The binder covered a largely nonpolar patch on a TF-B3 domain-containing protein from an orchid (Orchidaceae), where strands and neighboring loops form one surface. The binder was a nanobody, numbered here sequentially along its chain. All structures and binding changes below came from computation, and none was measured.

Target sequence, possibly one domain of a larger protein: MAKASTKRRNRVSTFFKVMLPGFFNELALPPKFTRNLKGKAYTMATIRDPLGRIWNVEIGGRGETLYFGGEGWMNFVKSLDIGLGFFLLFIHKGKSNFHVKVFDLTACEKEYADEEWYGS

Starting nanobody: QVQLVESGGGLVQAGGSLRLSCAASGFIENPAMVWWYRQAPGKEREWVAAINLVIGMTWYADSVKGRFTISRDNAKNTVYLQMNSLKPEDTAVYYCNVLSLLSSGPRKEYWGQGTQVTVSA

In silico complex, binder last:
């Protein structure tokens, strides 16, 4: 008997955002993506940065639009030296967990110092 | 010292059009992003449009989407803001801003002195 409950094996949802003025305080999530979160009472998200660190950020809402924000978001932005016009690629890992890639004004991935660097 | 020079402002009736230009007085190393901002009397400066010169992508504030178009000249020294269907609430001083990528040192930001746009009812 075939099992009707076979799950999708590959459910990754991604979006990218440009850092327009106001990005330091909050970042709107794309409406097409936020349908994945509608009906879920998430007030916090995790963002894993390119160095593997985890940042807890608030999820707020105005009308039907959801935003990343709060002090955790601002600290994440500051710590990663994210500037006006940068591009961020968010990879949704399920629930309210995300990985992020940071691209600078060249549209190339920004390099970050690694704690594992030794004499190279 | 390089400065940006805006031009093309003026007085226009509602529904009219203007084209603003932003040019540098000299060489700017690796210009990467150009912004148009505006500031109306008694208000904070707000962004209007942006273009990333590396990949050609453009962005607009909601208040001007479908009416304004940012573009660049093939010579790469001039960026334009085409403003159509102008409204009295578009009245402001318009500023251009360039962010450049330097091979060394901090990012460099250039501003113009602004050009007045006045839209009469």
């Amino acid at each position: 008997m075939a099992k009707a409950s076979t799950k999708r094996r590959n459910r990754v949802s991604t979006f990218f955002k440009v850092m327009l003025p106001g990005f330091f305080n909050e970042l709107a999530l794309p409406p097409k993506f936020t349908r994945n979160l509608k009906g879920k009472a998430y007030t916090m998200a995790t963002i894993r940065d390119p160095l593997g660190r985890i940042w807890n950020v608030e999820i707020g809402g105005r009308g039907e639009t959801l935003y990343f924000g709060g002090e955790g978001w601002m600290n994440f932005v500051k710590s990663l030296d994210i500037g006006l016009g940068f591009f961020l690629l968010f990879i949704h890992k399920g629930k309210s967990n995300f990985h992020v890639k940071v691209f600078d004004l060249t549209a190339c991935e920004k390099e970050y110092a690694d704690e594992e660097w030794y004499g190279s | 010292q390089v400065q940006l020079v805006e031009s093309g402002g003026g007085l226009v009736q509602a529904g009219g059009s203007l084209r603003l230009s932003c040019a540098a007085s000299g060489f700017i190393e690796n210009p990467a992003m150009v912004w148009w901002y505006r500031q109306a009397p008694g208000k904070e400066r707000e962004w209007v449009a942006a273009i990333n010169l590396v990949i050609g992508m453009t962005w607009y504030a909601d208040s001007v989407k479908g009416r304004f178009t940012i573009s660049r000249d093939n010579a790469k020294n001039t960026v334009y803001l085409q403003m159509n269907s102008l409204k009295p609430e578009d009245t402001a001083v318009y500023y251009c801003n360039v962010l450049s990528l330097l091979s060394s040192g901090p990012r460099k930001e250039y501003w113009g002195q602004g050009t007045q746009v006045t839209v009469s009812a």

The patch included the target's F16, V18, G85 and F87 on strands and its L20, P21, L84, L105, T106 and A107 in loops. Each variant was made from the working design, meaning the best so far, and compared with it. Edits always refer to the binder.

The first variant combined W to K at position 35, W to I at position 59 and R to L at position 107. W35 in CDR1 had rested on the target's L20, P21 and L84, and W59 in CDR2 on its V18, L20 and F87. R107 in CDR3 had grazed its G83, F86 and L105. Predicted association was strongly disfavored, and the edits were dropped. No reliable pose emerged, so the new contacts were unknown. Losing two broad rings and putting a charge against nonpolar surface probably hurt, though the edits could not be separated.

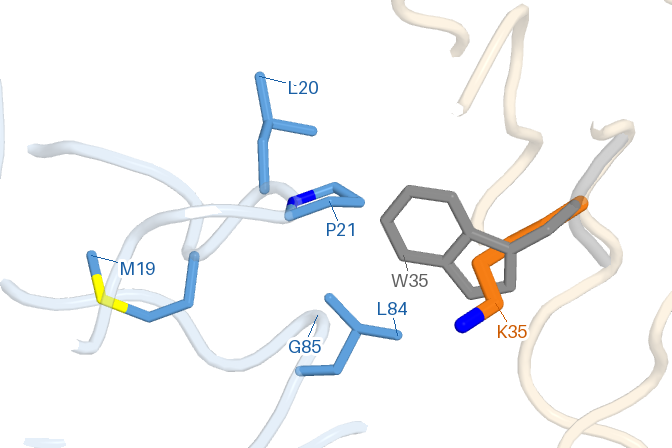
W to K at position 35, laid onto the earlier design's pose near the target's L20, P21 and L84, with the old side chain gray, the new one orange and target residues blue. Throughout, dashed lines are the polar contacts of just the one model drawn; the text follows the consensus of the predictions, so the two can differ.

Next came L to Y at position 101, where the CDR3 leucine had lain against the target's L105 and T106. The edit appeared inconsequential for predicted binding and was not kept. Tyrosine covered the same residues. Binder Y37 picked up the target's P21, while binder L99 moved from its L105 to L84. Either side chain apparently offered enough nonpolar surface.

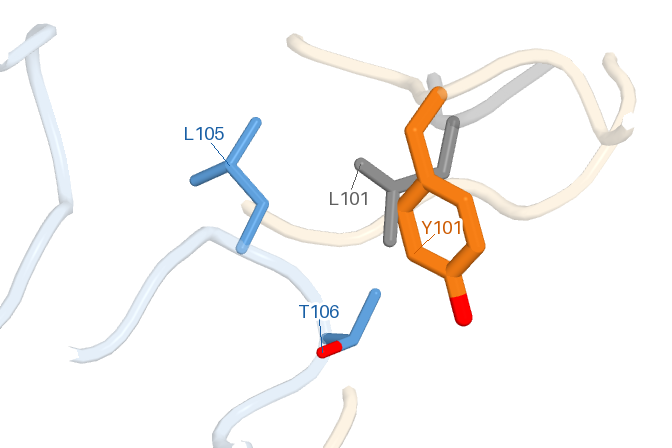
L to Y at position 101, beside the target's L105 and T106.

Another variant carried A to V at position 32, M to V at position 57 and R to T at position 107. A32 in CDR1 had touched the target's L105, M57 in CDR2 had sat on its F16, and R107 had skimmed its G83, F86 and L105. We'd expect weaker binding here, so the working design stayed. V32 kept its contact, but V57 had no steady partner and T107 only brushed the target's L105. Binder M33 and L99 also lost the target's G85 and L105, respectively. Shorter reach at 57 or 107 was a plausible cause.

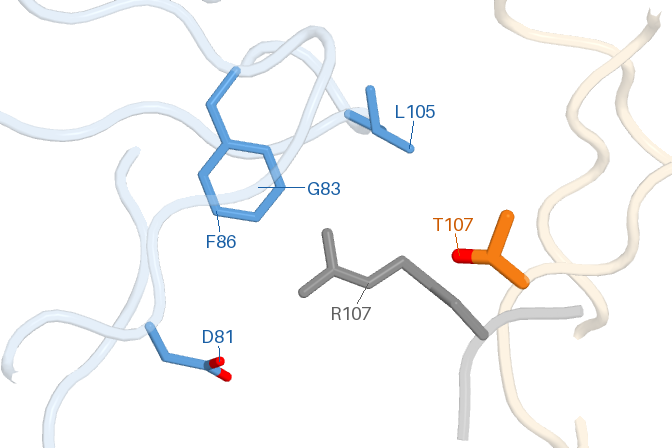
R to T at position 107, with the target's D81, G83, F86 and L105.

R to G at position 107 was then tried alone, removing the side chain that grazed the target's G83, F86 and L105. The modelled interaction suffered, and arginine stayed. Glycine made no lasting contact. Arginine's light touch may have mattered, or glycine may have loosened the loop.

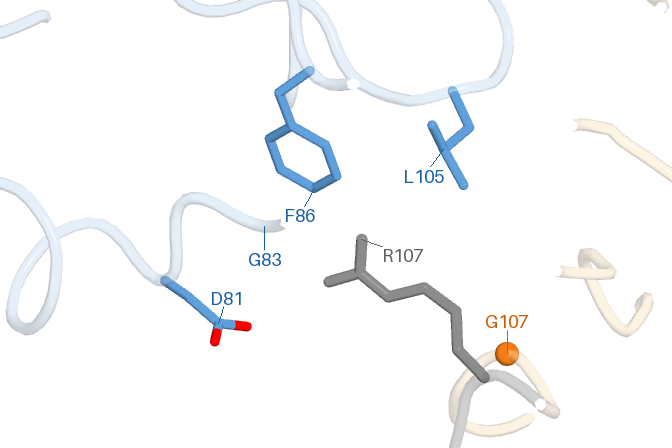
R to G at position 107, near the target's D81, G83, F86 and L105.

L to F at position 99 was paired with L to Y at position 101. Both CDR3 leucines had touched the target's L105, and L101 also its T106. All told, this variant was predicted to bind more strongly, and it became the working design. F99 spanned the target's L84 and L105, Y101 lay on its T106, and binder W35 gained its G85. The rings may have filled this area better together, since tyrosine alone had made no clear difference.

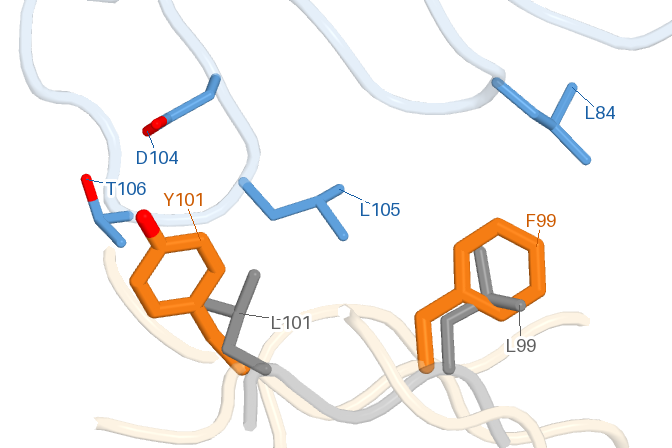
L to F at position 99 and L to Y at position 101, with the target's L84, D104, L105 and T106.

The next variant had V to I at position 54, I to L at position 55 and S to G at position 104. In CDR2, V54 had met the target's A107 and I55 its F87, while S104 in CDR3 had no steady contact. Predicted binding moved upward, and all three edits were carried forward. I54 reached the target's T106 as well as A107, L55 stayed on its F87, and binder M57 joined it there. G104 remained out of contact. A snugger nonpolar fit in CDR2 seemed likely, but no edit could be credited alone.

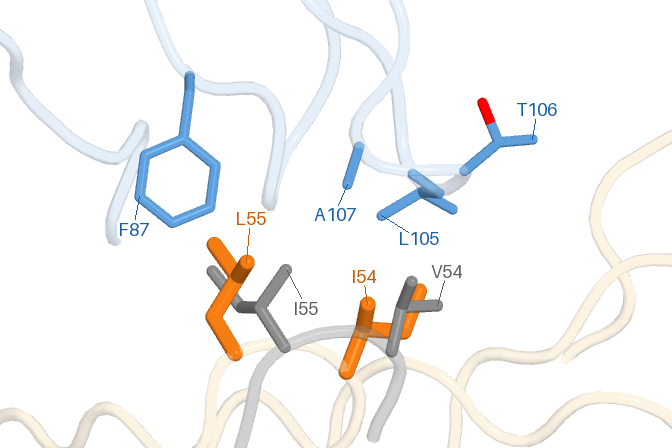
V to I at position 54 and I to L at position 55, with the target's F87, L105, T106 and A107.

M to S at position 57 replaced a side chain lying across the target's F16 and F87. Computed association was disfavored relative to the working design, so methionine stayed. Serine held neither ring, and binder Y101 lost a contact it had in the working design with the target's L105. Methionine's long, flexible side chain suits aromatic faces, and serine, like valine earlier, was probably too short.

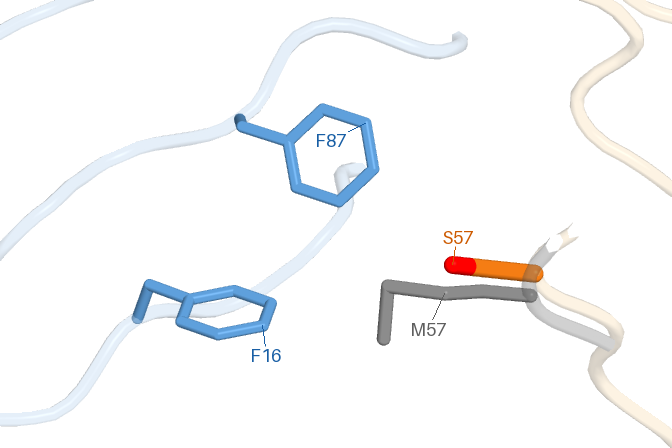
M to S at position 57, beside the target's F16 and F87.

L to E at position 55 and M to D at position 57 came with F to L at position 99. L55 had rested on the target's F87, M57 on its F16 and F87, and F99 on its L84 and L105. The set appeared highly detrimental to predicted binding and was discarded. Neither acid kept a steady contact, and L99 retained only the target's L84. Carboxylates are costly to strip of water, and the target's phenylalanines probably offered little in return.

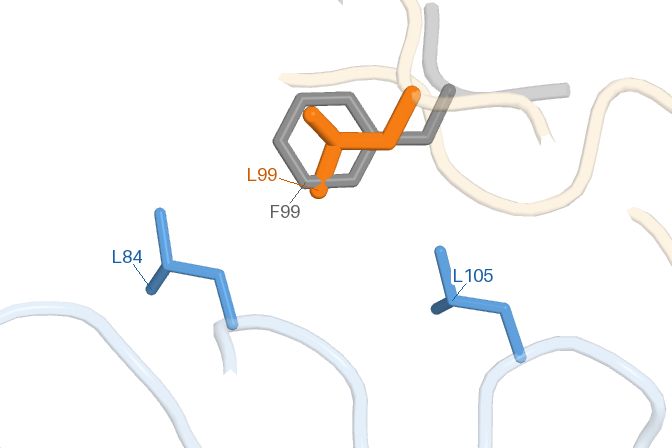
F to L at position 99, with the target's L84 and L105.

A CDR3 variant combined F to H at position 99, Y to D at position 101 and R to A at position 107. All three old residues had touched the target's L105, with F99 also on its L84 and Y101 on its T106. We'd expect weaker binding than the working design's, and nothing was kept. H99 held only the target's L84, D101 only its T106, and A107 of the binder just grazed its L105. The smaller or more polar side chains probably left that leucine poorly covered.

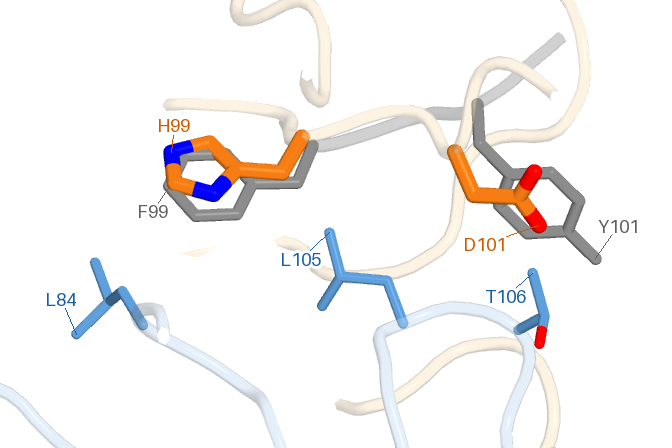
F to H at position 99 and Y to D at position 101, with the target's L84, L105 and T106.

L to N at position 55 and Y to A at position 101 altered the residues covering the target's F87 and its L105 and T106, respectively. The predicted interaction suffered badly, and both edits were dropped. Each replacement made only glancing contact with the old partners. Thinning the packing in two places at once likely explained the size of the loss.

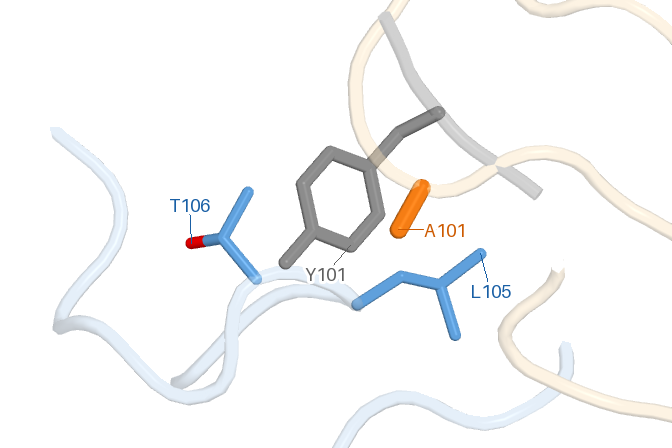
Y to A at position 101, beside the target's L105 and T106.

F to L at position 99 was then tested alone, where the ring had spanned the target's L84 and L105. Overall, the variant was predicted to bind about the same, and F99 stayed. Leucine reached both residues, so a ring was apparently not required. That also pointed to the two acids as the likelier cause of the earlier large loss involving this edit.

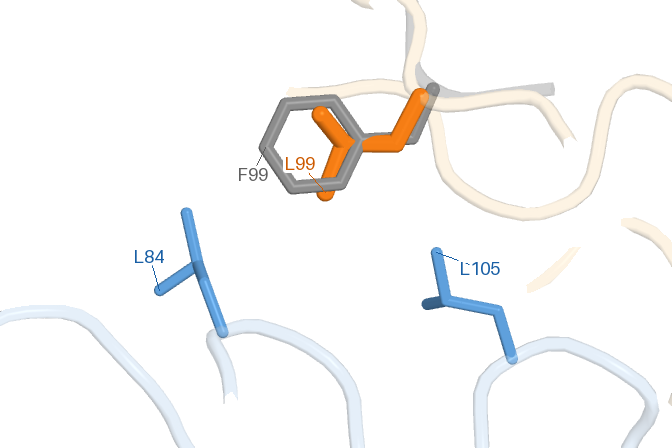
F to L at position 99, next to the target's L84 and L105.

Then came I to V at position 54, F to Q at position 99 and Y to L at position 101. I54 had touched the target's T106 and A107, F99 its L84 and L105, and Y101 its L105 and T106. The direction for predicted binding was downward, so the working design stood. V54 only skimmed the target's L105 through A107, though binder L55 gained its A107. Q99 lost the target's L84, while L101 kept both partners. Less nonpolar bulk at 54 or 99 could have been responsible.

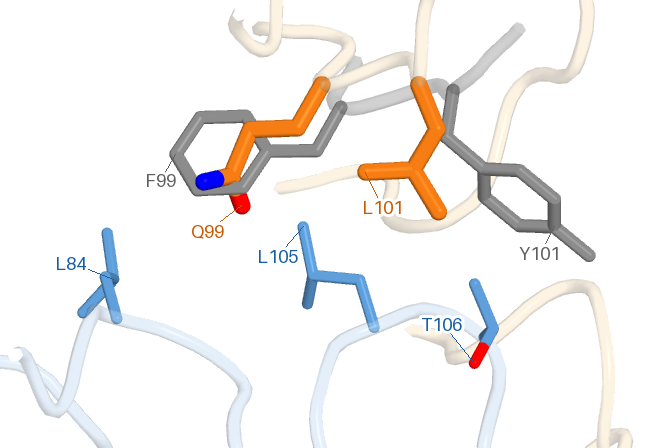
F to Q at position 99 and Y to L at position 101, with the target's L84, L105 and T106.

P to G at position 106 changed a CDR3 residue with no steady target contact. Predicted association was favored over the working design, and the edit was carried forward. Glycine made no steady contact either, so contacts did not explain the gain. Removing proline's backbone constraint may have let the loop settle better.

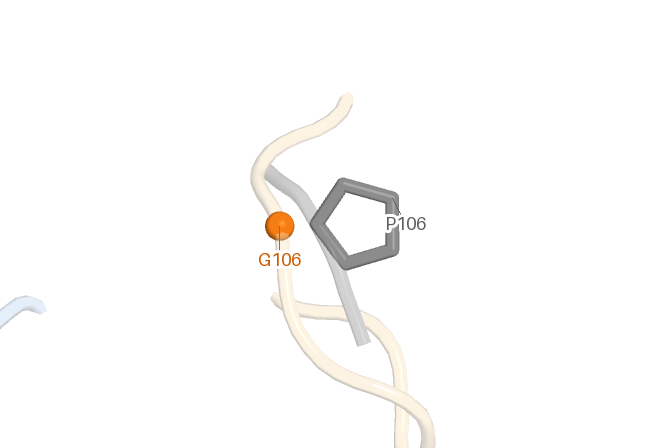
P to G at position 106, with no target residue close enough to draw.

F to Q at position 99 and Y to L at position 101 returned, this time with I54 intact. The old rings had shared the target's L105, with F99 also on its L84 and Y101 on its T106. The pair appeared detrimental to modelled binding and was not kept. Q99 again missed the target's L84, L101 kept its partners, and binder I54 lost the target's A107. Since leucine and tyrosine had performed alike at 101, polar glutamine was the likelier cause.

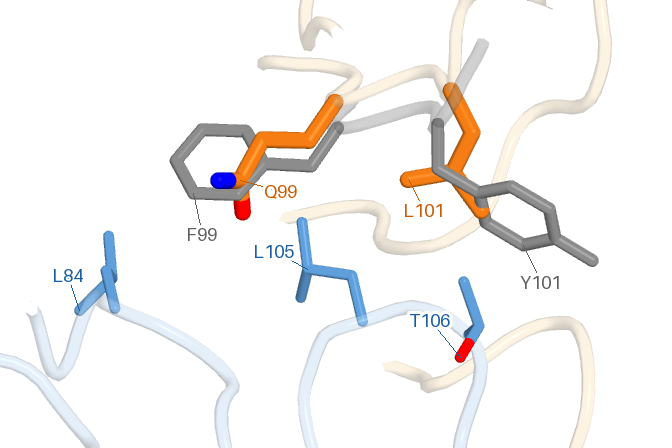
F to Q at position 99 and Y to L at position 101, near the target's L84, L105 and T106.

K to R at position 108 changed a CDR3 residue without a steady target partner. We'd expect binding on par with the working design's, and lysine stayed. Arginine also found no partner, as seemed reasonable for a charge-preserving swap off the interface.

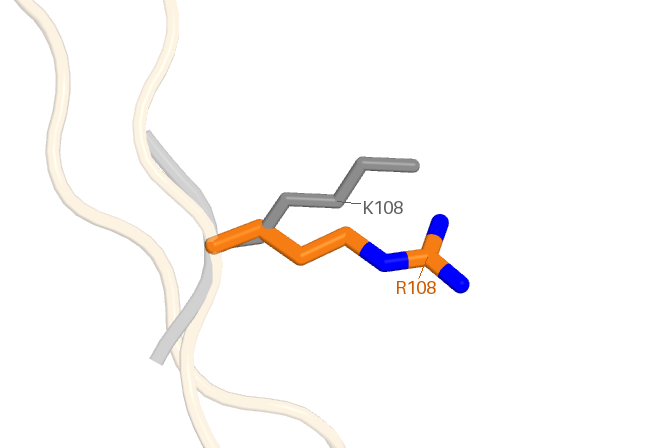
K to R at position 108, with no target residue close enough to draw.

N to H at position 30 and V to E at position 34 changed CDR1 residues that had no lasting target contact. The predicted interaction was essentially unaffected, and neither edit was kept. Both new residues stayed out of steady contact, which probably explained why even an added charge was tolerated.

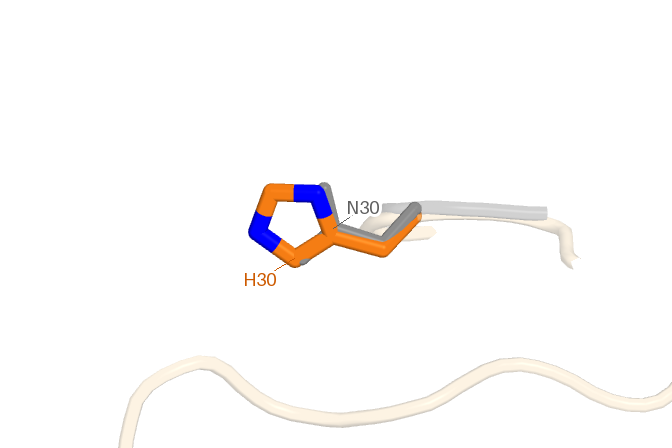
N to H at position 30, with no target residue close enough to draw.

The best design overall carried I54, L55, F99, Y101, G104 and G106. It was predicted to bind far better than the starting nanobody, with a confidently modelled interface.

Its sequence: QVQLVESGGGLVQAGGSLRLSCAASGFIENPAMVWWYRQAPGKEREWVAAINLILGMTWYADSVKGRFTISRDNAKNTVYLQMNSLKPEDTAVYYCNVFSYLSGGGRKEYWGQGTQVTVSA

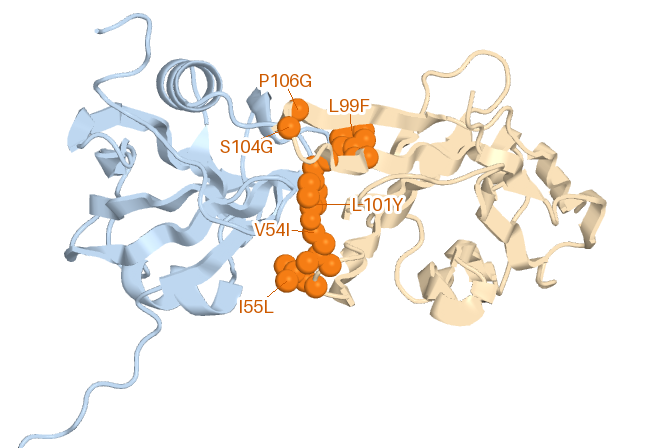
The final complex, with the target pale blue, the binder pale orange and side chains that differ from the start as orange spheres.

The predictions favored broad nonpolar coverage of this target. Binder W35 and W59, with M33 and framework Y37 and W47, covered the area around the target's V18, L20, P21 and G85, although none was tested alone. In CDR2, the favored set was I54 against the target's T106 and A107, L55 on its F87, and a long methionine at 57 across its F16 and F87. In CDR3, position 99 suited a sizable hydrophobe, F or L, bridging the target's L84 and L105. Position 101 suited Y or L over its L105 and T106. Arginine was preferred at 107, and glycine over proline at 106.

The predictions disfavored shortening binder M57 or R107, and combinations that removed the tryptophans at 35 and 59 or put small, polar or charged residues at 55, 57, 99 or 101. The edits tried at 30, 34 and 108, outside the contact surface, made little predicted difference.